# Tuning a minibinder against an archaeal activating protein

The target is the anaerobic ribonucleoside-triphosphate reductase activating protein from Archaea.

Target sequence: MKLKIKGFLDLSLTDWDGKTTCVVFTPGCPFRCPYCYNRDLVLEPWKLEDIPLERILAFLRENGWGLDGVVITGGEPTIWPGLPELCSALKEEGLLVKLDTNGTNPDMLEGLLSSGLVDYVAMDIKAPLVPEKYSLACGVDAGPFLAEVERSIDILLGGPVDYEFRTTVVPTIHGPGDVRAICTRIRGCERYVIQAFKPLGPTIDPRFTDMRTFTGEELRAFMKEAEEVLGPGRVLLRA

Starting binder: SRQRQVDYVLDYLAPKIFEQLMAMKAADPGFTLEDARDMFVEIMERDARRHPAFAEVNAAQSAREIFEDLYAESQQ

Predicted complex (target, then binder):
Amino acid sequence: MKLKIKGFLDLSLTDWDGKTTCVVFTPGCPFRCPYCYNRDLVLEPWKLEDIPLERILAFLRENGWGLDGVVITGGEPTIWPGLPELCSALKEEGLLVKLDTNGTNPDMLEGLLSSGLVDYVAMDIKAPLVPEKYSLACGVDAGPFLAEVERSIDILLGGPVDYEFRTTVVPTIHGPGDVRAICTRIRGCERYVIQAFKPLGPTIDPRFTDMRTFTGEELRAFMKEAEEVLGPGRVLLRA
Amino acid sequence: SRQRQVDYVLDYLAPKIFEQLMAMKAADPGFTLEDARDMFVEIMERDARRHPAFAEVNAAQSAREIFEDLYAESQQ
């Protein structure tokens, strides 16, 4: 199986800072993060209509001149062996490519970067890289994935492609010290983004659909932890 | 044709950018109407430097005026 596309947003101002993009959503993910808004993409992708790649490419040939790039996201795009062909097709249309990934497939990530098929990577680091904490954030036994996540971190730290690491901070999952532990692992990174969880729709775990968000004071405390490790100017808050 | 691209900017892209900026304003109390206006102008002027269809649109009507027309229409 090459690749399935189950969602398409023809214009976004918020998925790539400073760029006007479209967004492509792929189904399937090895994780079941309880706060994830991509519930149907992950749990019930058969309920979503397939979007033929041909239709997306036709749109881009006609309208791509008005866009800077394409964001590939959804579940976990790197599970699809056809991801390089999608990226190549998008690059042939003259568009920049941003990949969202949870880092569970470092071989795919490394291949995309070495082939020049991706221009920006946003890699999620769900929690401190210890089995219990990562599993809580991922909603699965994540211990078997930690070596792969660690390798993906190292690929990005050493690689020539622009990137960010990011963590969505969620009440009941993250607390004091967690961002500090994450930042210690990624010390020397170019950019770390703290995203505030928001109740934007049905989540994989329904207990999170109406979960409170962290206050500004709580988010500032997370920011302080990150800045103390990484230095000012490398940490952003997306609230 | 160039005219089709100009029409696409005026009839689709500019309204779509405007709609997303209004959604950002509605979602974030710290993102003001002035912020939305400034970002709309920045996007339209940036794109005018990169593509003649945007340049032709901005030459006929400034990005600020386009924003104000869209805003006025949205208030009806």

All structures and outcomes here are computed, not measured, with each effect judged by comparing predicted interfaces.

## 1. What do Q20M and A53L do to the starting binder?

The pair is predicted to be damaging, and no reliable pose emerges. The binder's Gln20, on helix 1, hydrogen-bonds to the backbone of target Leu11 and Leu13, which methionine cannot replicate. On helix 3, leucine may crowd the spot where Ala53 meets target Trp65. Either mutation could be responsible.

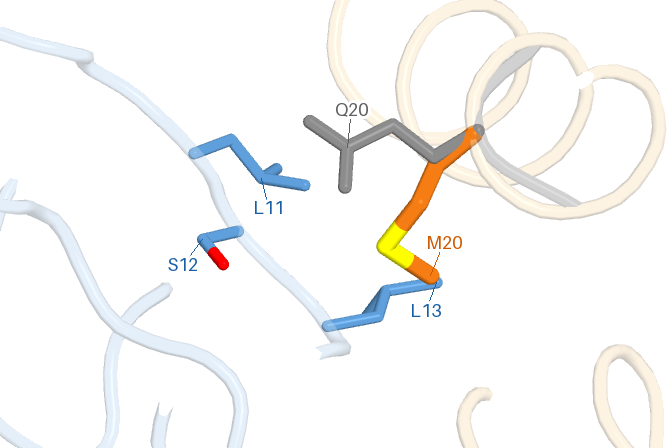
Q20M laid onto the earlier pose, with the old side chain gray, the new one orange and target Leu11, Ser12 and Leu13 blue. Each close-up shows one of several predicted models, with close polar atoms joined by dashes; the description keeps to bonds found in a majority of the models.

## 2. How does K16M fare?

By the model, this design is less likely to bind, and its placement is uncertain. The binder's Lys16, on helix 1, touches target Leu11 and forms a salt bridge with target Asp10. Methionine offers a similar greasy stem but no charge, suggesting that the salt bridge matters.

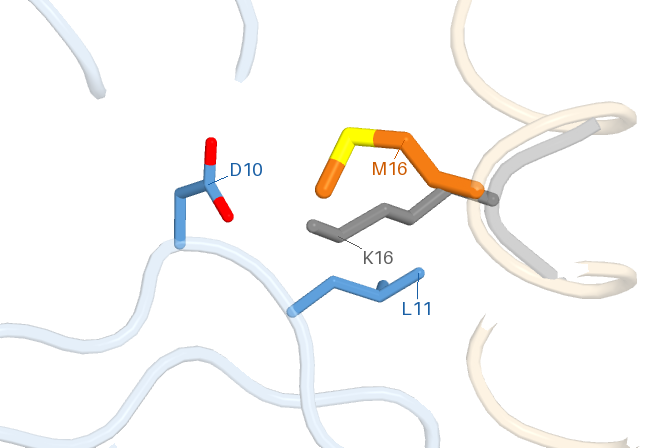
K16M with target Asp10 and Leu11.

## 3. What follows from L13Y and R46M?

The result is inferior by the score, with no dependable pose. Binder Leu13 originally rests against target Trp65. On helix 2, Arg46 pairs with target Asp68 and hydrogen-bonds to target Thr20 and the Gly18 backbone. Methionine cannot supply those bonds, a plausible cost, though the tyrosine's part is unknown.

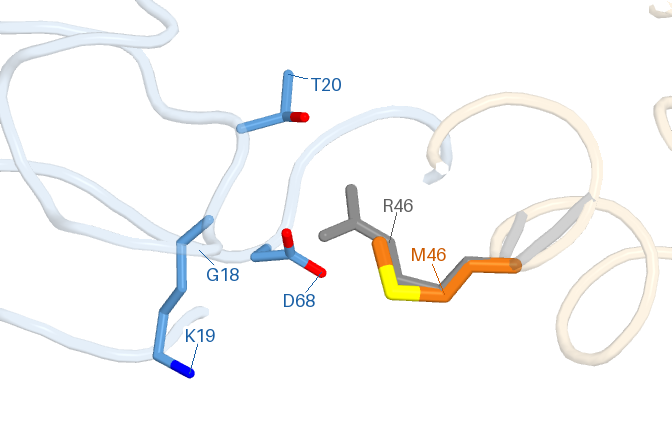
R46M laid onto the earlier pose, with target Gly18, Lys19, Thr20 and Asp68.

## 4. What about I17V with A60E?

Together they are predicted to be deleterious, and the model cannot place the binder with confidence. Binder Ile17 only grazes target Leu11 and Leu13, while Ala60, on helix 3, has no consistent contact. The contacts leave this loss unexplained.

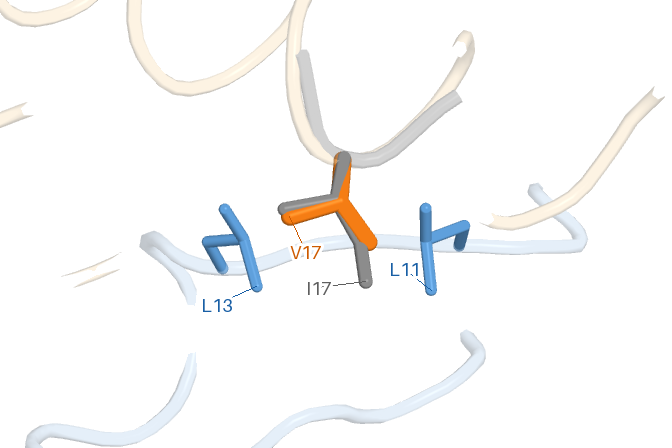
I17V with target Leu11 and Leu13.

## 5. What is the effect of Q5I and F54N?

The model rates binding less likely and finds no trustworthy pose. The binder's Gln5 and Phe54 both lie against target Trp65. Replacing an aromatic ring with small, polar asparagine probably weakens that enclosure, but branched isoleucine may also fit poorly.

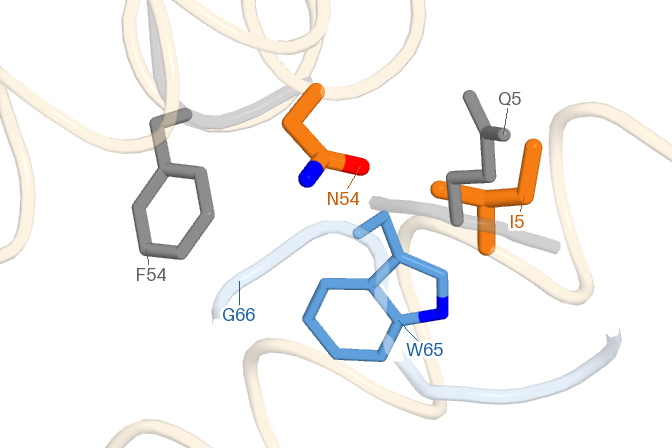
F54N and Q5I with target Trp65 and Gly66.

## 6. How does D47N compare?

This mutation is predicted to be advantageous, and the design becomes the incumbent. Binder Asp47, on helix 2, holds a negative charge close to target Asp68. Asparagine keeps the shape without the charge and just brushes target Gly66 and Asp68. Relief of repulsion is the likely benefit, even though binder Arg46 loses its hydrogen bond to target Thr20.

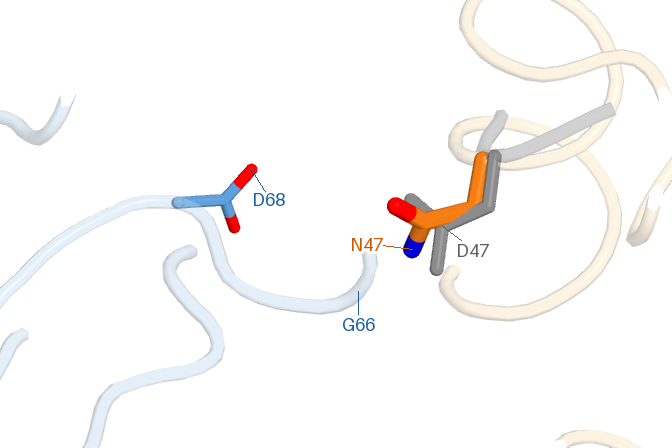
D47N with target Gly66 and Asp68.

## 7. What do R4K and Y8R bring?

They are predicted to be neutral, so the incumbent stays. Binder Arg4 forms a salt bridge and a backbone hydrogen bond with target Glu62, both lost with lysine. Binder Tyr8 leans on target Asn63 and Trp65, whereas Arg8 hydrogen-bonds to the first and still touches the second. Gains and losses may cancel.

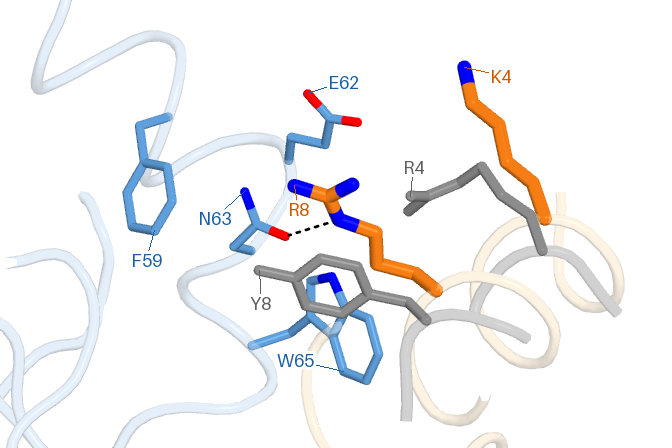
Y8R and R4K with target Phe59, Glu62, Asn63 and Trp65.

## 8. Where does Q20K lead?

It leads to a design that is inferior by the score. Binder Gln20 hydrogen-bonds to the backbone of both target Leu11 and Leu13. Lysine touches both but keeps only the bond to Leu11. An amide, which can both donate and accept hydrogen bonds, seems better suited to this loop.

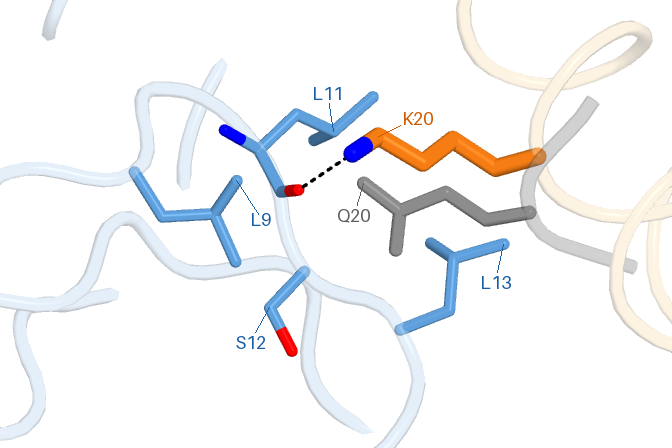
Q20K with target Leu9, Leu11, Ser12 and Leu13.

## 9. What happens with E73K?

The mutation is predicted to be tolerated, with no real gain, and is not kept. Binder position 73, on helix 4, has no lasting target contact with either charge, which probably explains the indifference.

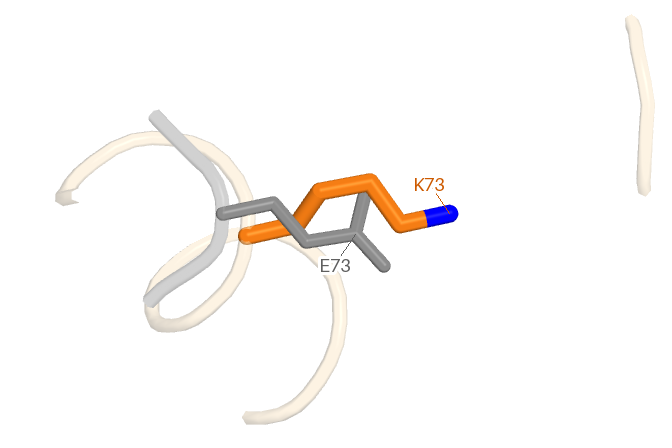
E73K, with no target residue close enough to draw.

## 10. How do L13Y and V57I perform?

This design is superior by the score and takes over as the incumbent. Binder Leu13 now scarcely reaches target Leu11 and Gly66. The longer tyrosine nestles against both and hydrogen-bonds to the Gly66 backbone. Neither valine nor isoleucine at binder position 57 makes a regular contact, so tyrosine is the likelier contributor, though it is not tested alone. In hindsight, design 3 may have suffered from R46M.

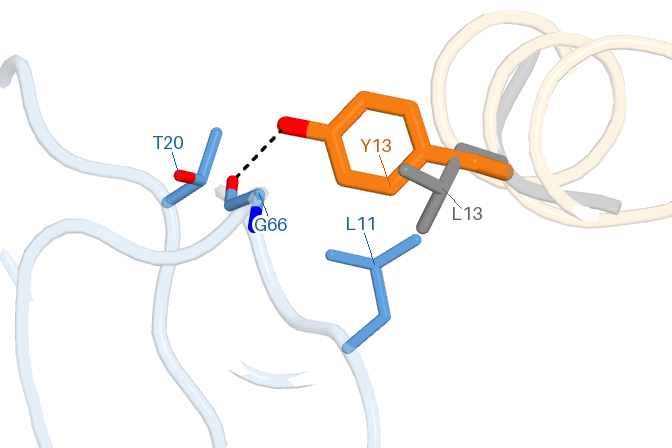
L13Y with target Leu11, Thr20 and Gly66.

## 11. What comes of Q5R and Y13A?

Binding is far less likely, by the model, and no convincing pose remains. Alanine removes the ring and hydroxyl with which binder Tyr13 engages target Leu11 and Gly66. Arginine also replaces binder Gln5 beside target Trp65, so the two effects cannot be separated.

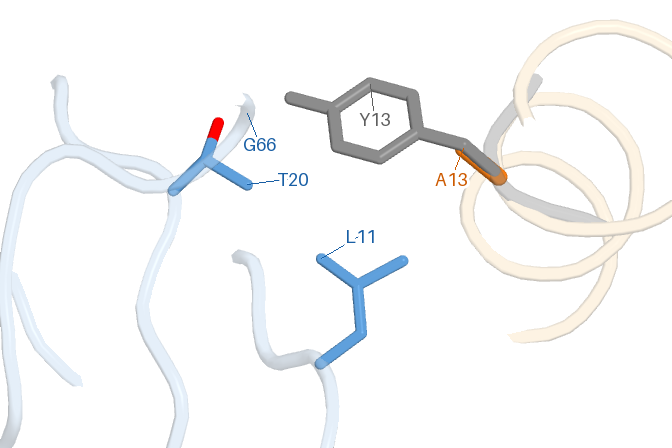
Y13A with target Leu11, Thr20 and Gly66.

## 12. What about R46Y with H51Y?

The combination is predicted to be severely damaging and leaves the pose unresolved. Tyrosine cannot preserve the salt bridge from binder Arg46 to target Asp68. It is also bulkier than His51, which meets target Trp65 from a binder loop. Lost charge, crowding or both could be at work.

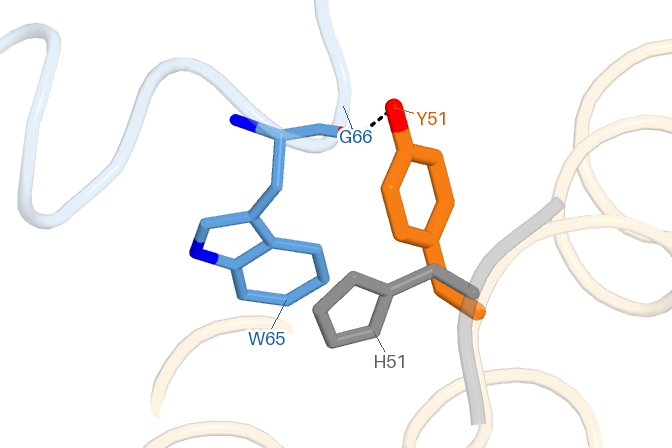
H51Y with target Trp65 and Gly66.

## 13. How do R46E and A53F fare?

They are predicted to be deleterious. Glutamate at binder position 46 loses the salt bridge to target Asp68 and makes no stable contact, as might be expected of like charges. Phe53 touches target Trp65 as Ala53 does, and binder Tyr13, Asn47 and His51 gain contacts there. These apparently do not offset the missing bridge and the contacts lost by binder Arg4.

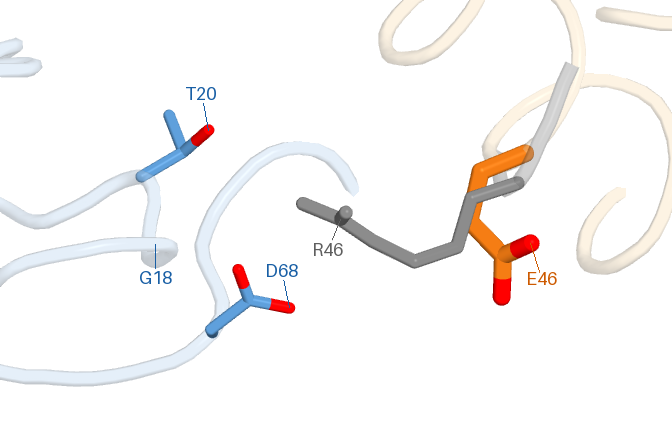
R46E with target Gly18, Thr20 and Asp68.

## 14. What does Q5G do?

By the score, this design is far inferior. Binder Gln5 presses against target Trp65, which glycine hardly reaches, and neighboring Arg4 loses contacts with target Glu62 and Asn63. Glycine also tends to destabilize helices, so both lost packing and a looser helix 1 may contribute.

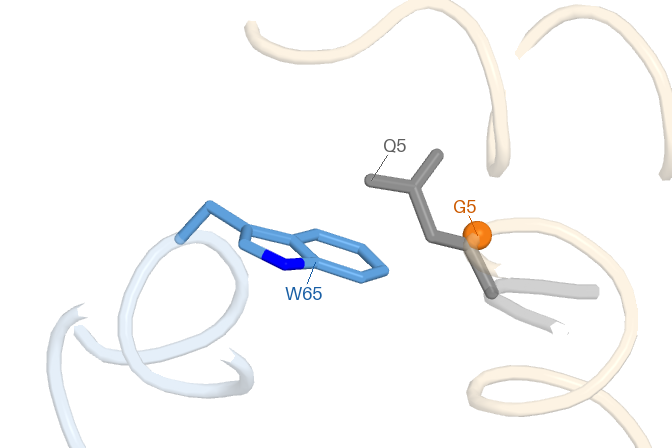
Q5G with target Trp65.

## 15. What results from I17V and K25E?

The pair is predicted to be beneficial and gives the new incumbent. Binder Ile17 touches target Leu11 and Leu13. The smaller valine keeps only Leu11, which binder Gln20 now also lies against. Binder position 25 makes no persistent contact before or after. The contacts do not clearly explain the gain, and since I17V also appears in the inferior design 4, it cannot take the credit alone.

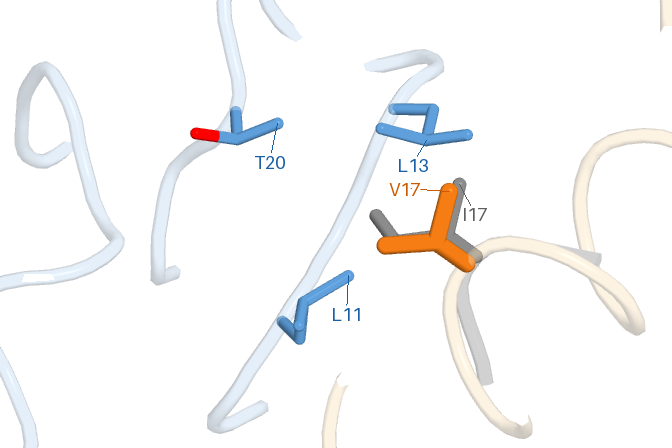
I17V with target Leu11, Leu13 and Thr20.

## 16. How do Y8V and A60E compare?

The model makes this design less likely to bind. Val8 retains binder Tyr8's contacts with target Asn63 and Trp65, but offers less surface. Binder Tyr12 trades its hydrogen bond with target Asp10 for one to that residue's backbone, and Phe54 loses touch with target Gly66. Binder Glu60, like Ala60, has no regular partner, yet both designs containing it fall behind, so it may share the blame.

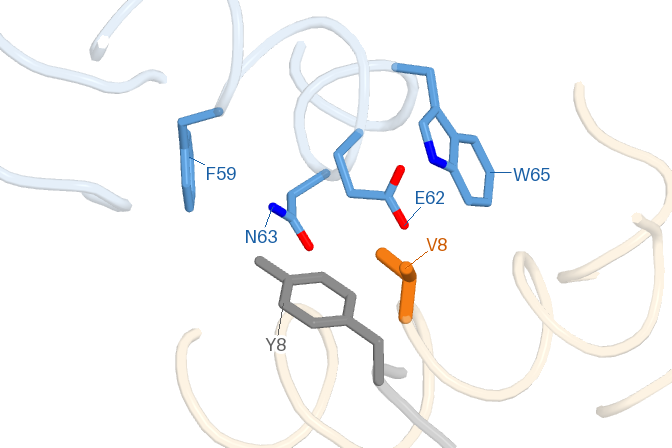
Y8V with target Phe59, Glu62, Asn63 and Trp65.

## 17. What happens with Y8E and K16D?

These mutations are predicted to be strongly deleterious. Binder Glu8 only skims target Glu62, Asn63 and Trp65, giving up tyrosine's packing. Asp16 replaces the binder's salt bridge to target Asp10 with a like charge, and binder Tyr13 and Val17 lose contact with target Leu11. Both new acids sit near target acids, so repulsion probably contributes.

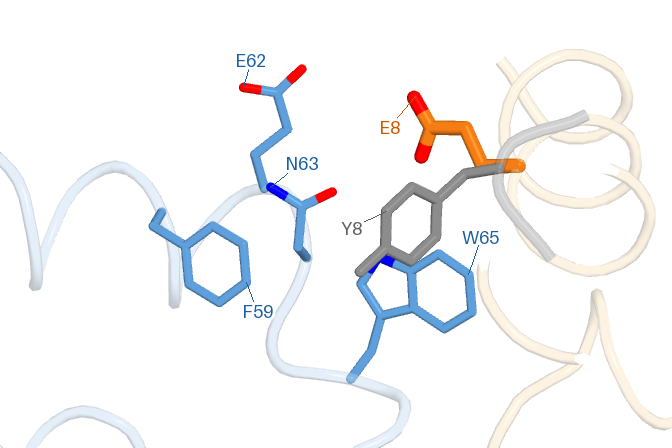
Y8E with target Phe59, Glu62, Asn63 and Trp65.

## What does this target want from a binder?

The best design overall is design 15, carrying L13Y, I17V, K25E, D47N and V57I. It is far superior to the start by the score, and its interface is predicted with confidence.

Final binder: SRQRQVDYVLDYYAPKVFEQLMAMEAADPGFTLEDARDMFVEIMERNARRHPAFAEINAAQSAREIFEDLYAESQQ

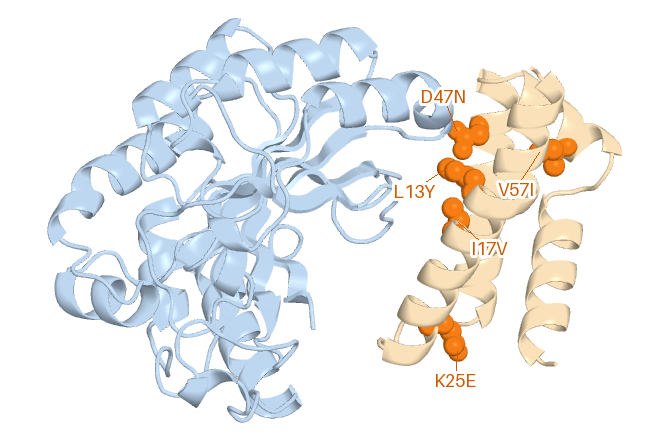
The final complex, with the target pale blue, the binder pale orange and side chains that differ from the start as orange spheres.

The predictions favor enclosing target Trp65 with binder Gln5, Tyr8, Val9, His51, Ala53 and Phe54, and filling the space by target Leu11 and Gly66 with Tyr13. Along the target loop from Leu11 to Thr14, they favor an amide at binder position 20 to bond with the backbone, accompanied by nonpolar Val17, Leu21, Met24 and Ile43.

They also favor positive charges opposite the target's acids: binder Lys16, supported by Tyr12, at target Asp10, and binder Arg46 and Arg50 at target Asp68, with neutral Asn47 nearby. The bridge from binder Arg4 to target Glu62 appears more negotiable.

By the model, the things to avoid are acids facing target Asp10 or Asp68, glycine at binder position 5, and loss of the amide at position 20. Shrinking the aromatic residues at binder positions 8, 13 and 54 also looks unfavorable, although that evidence comes only from paired mutations.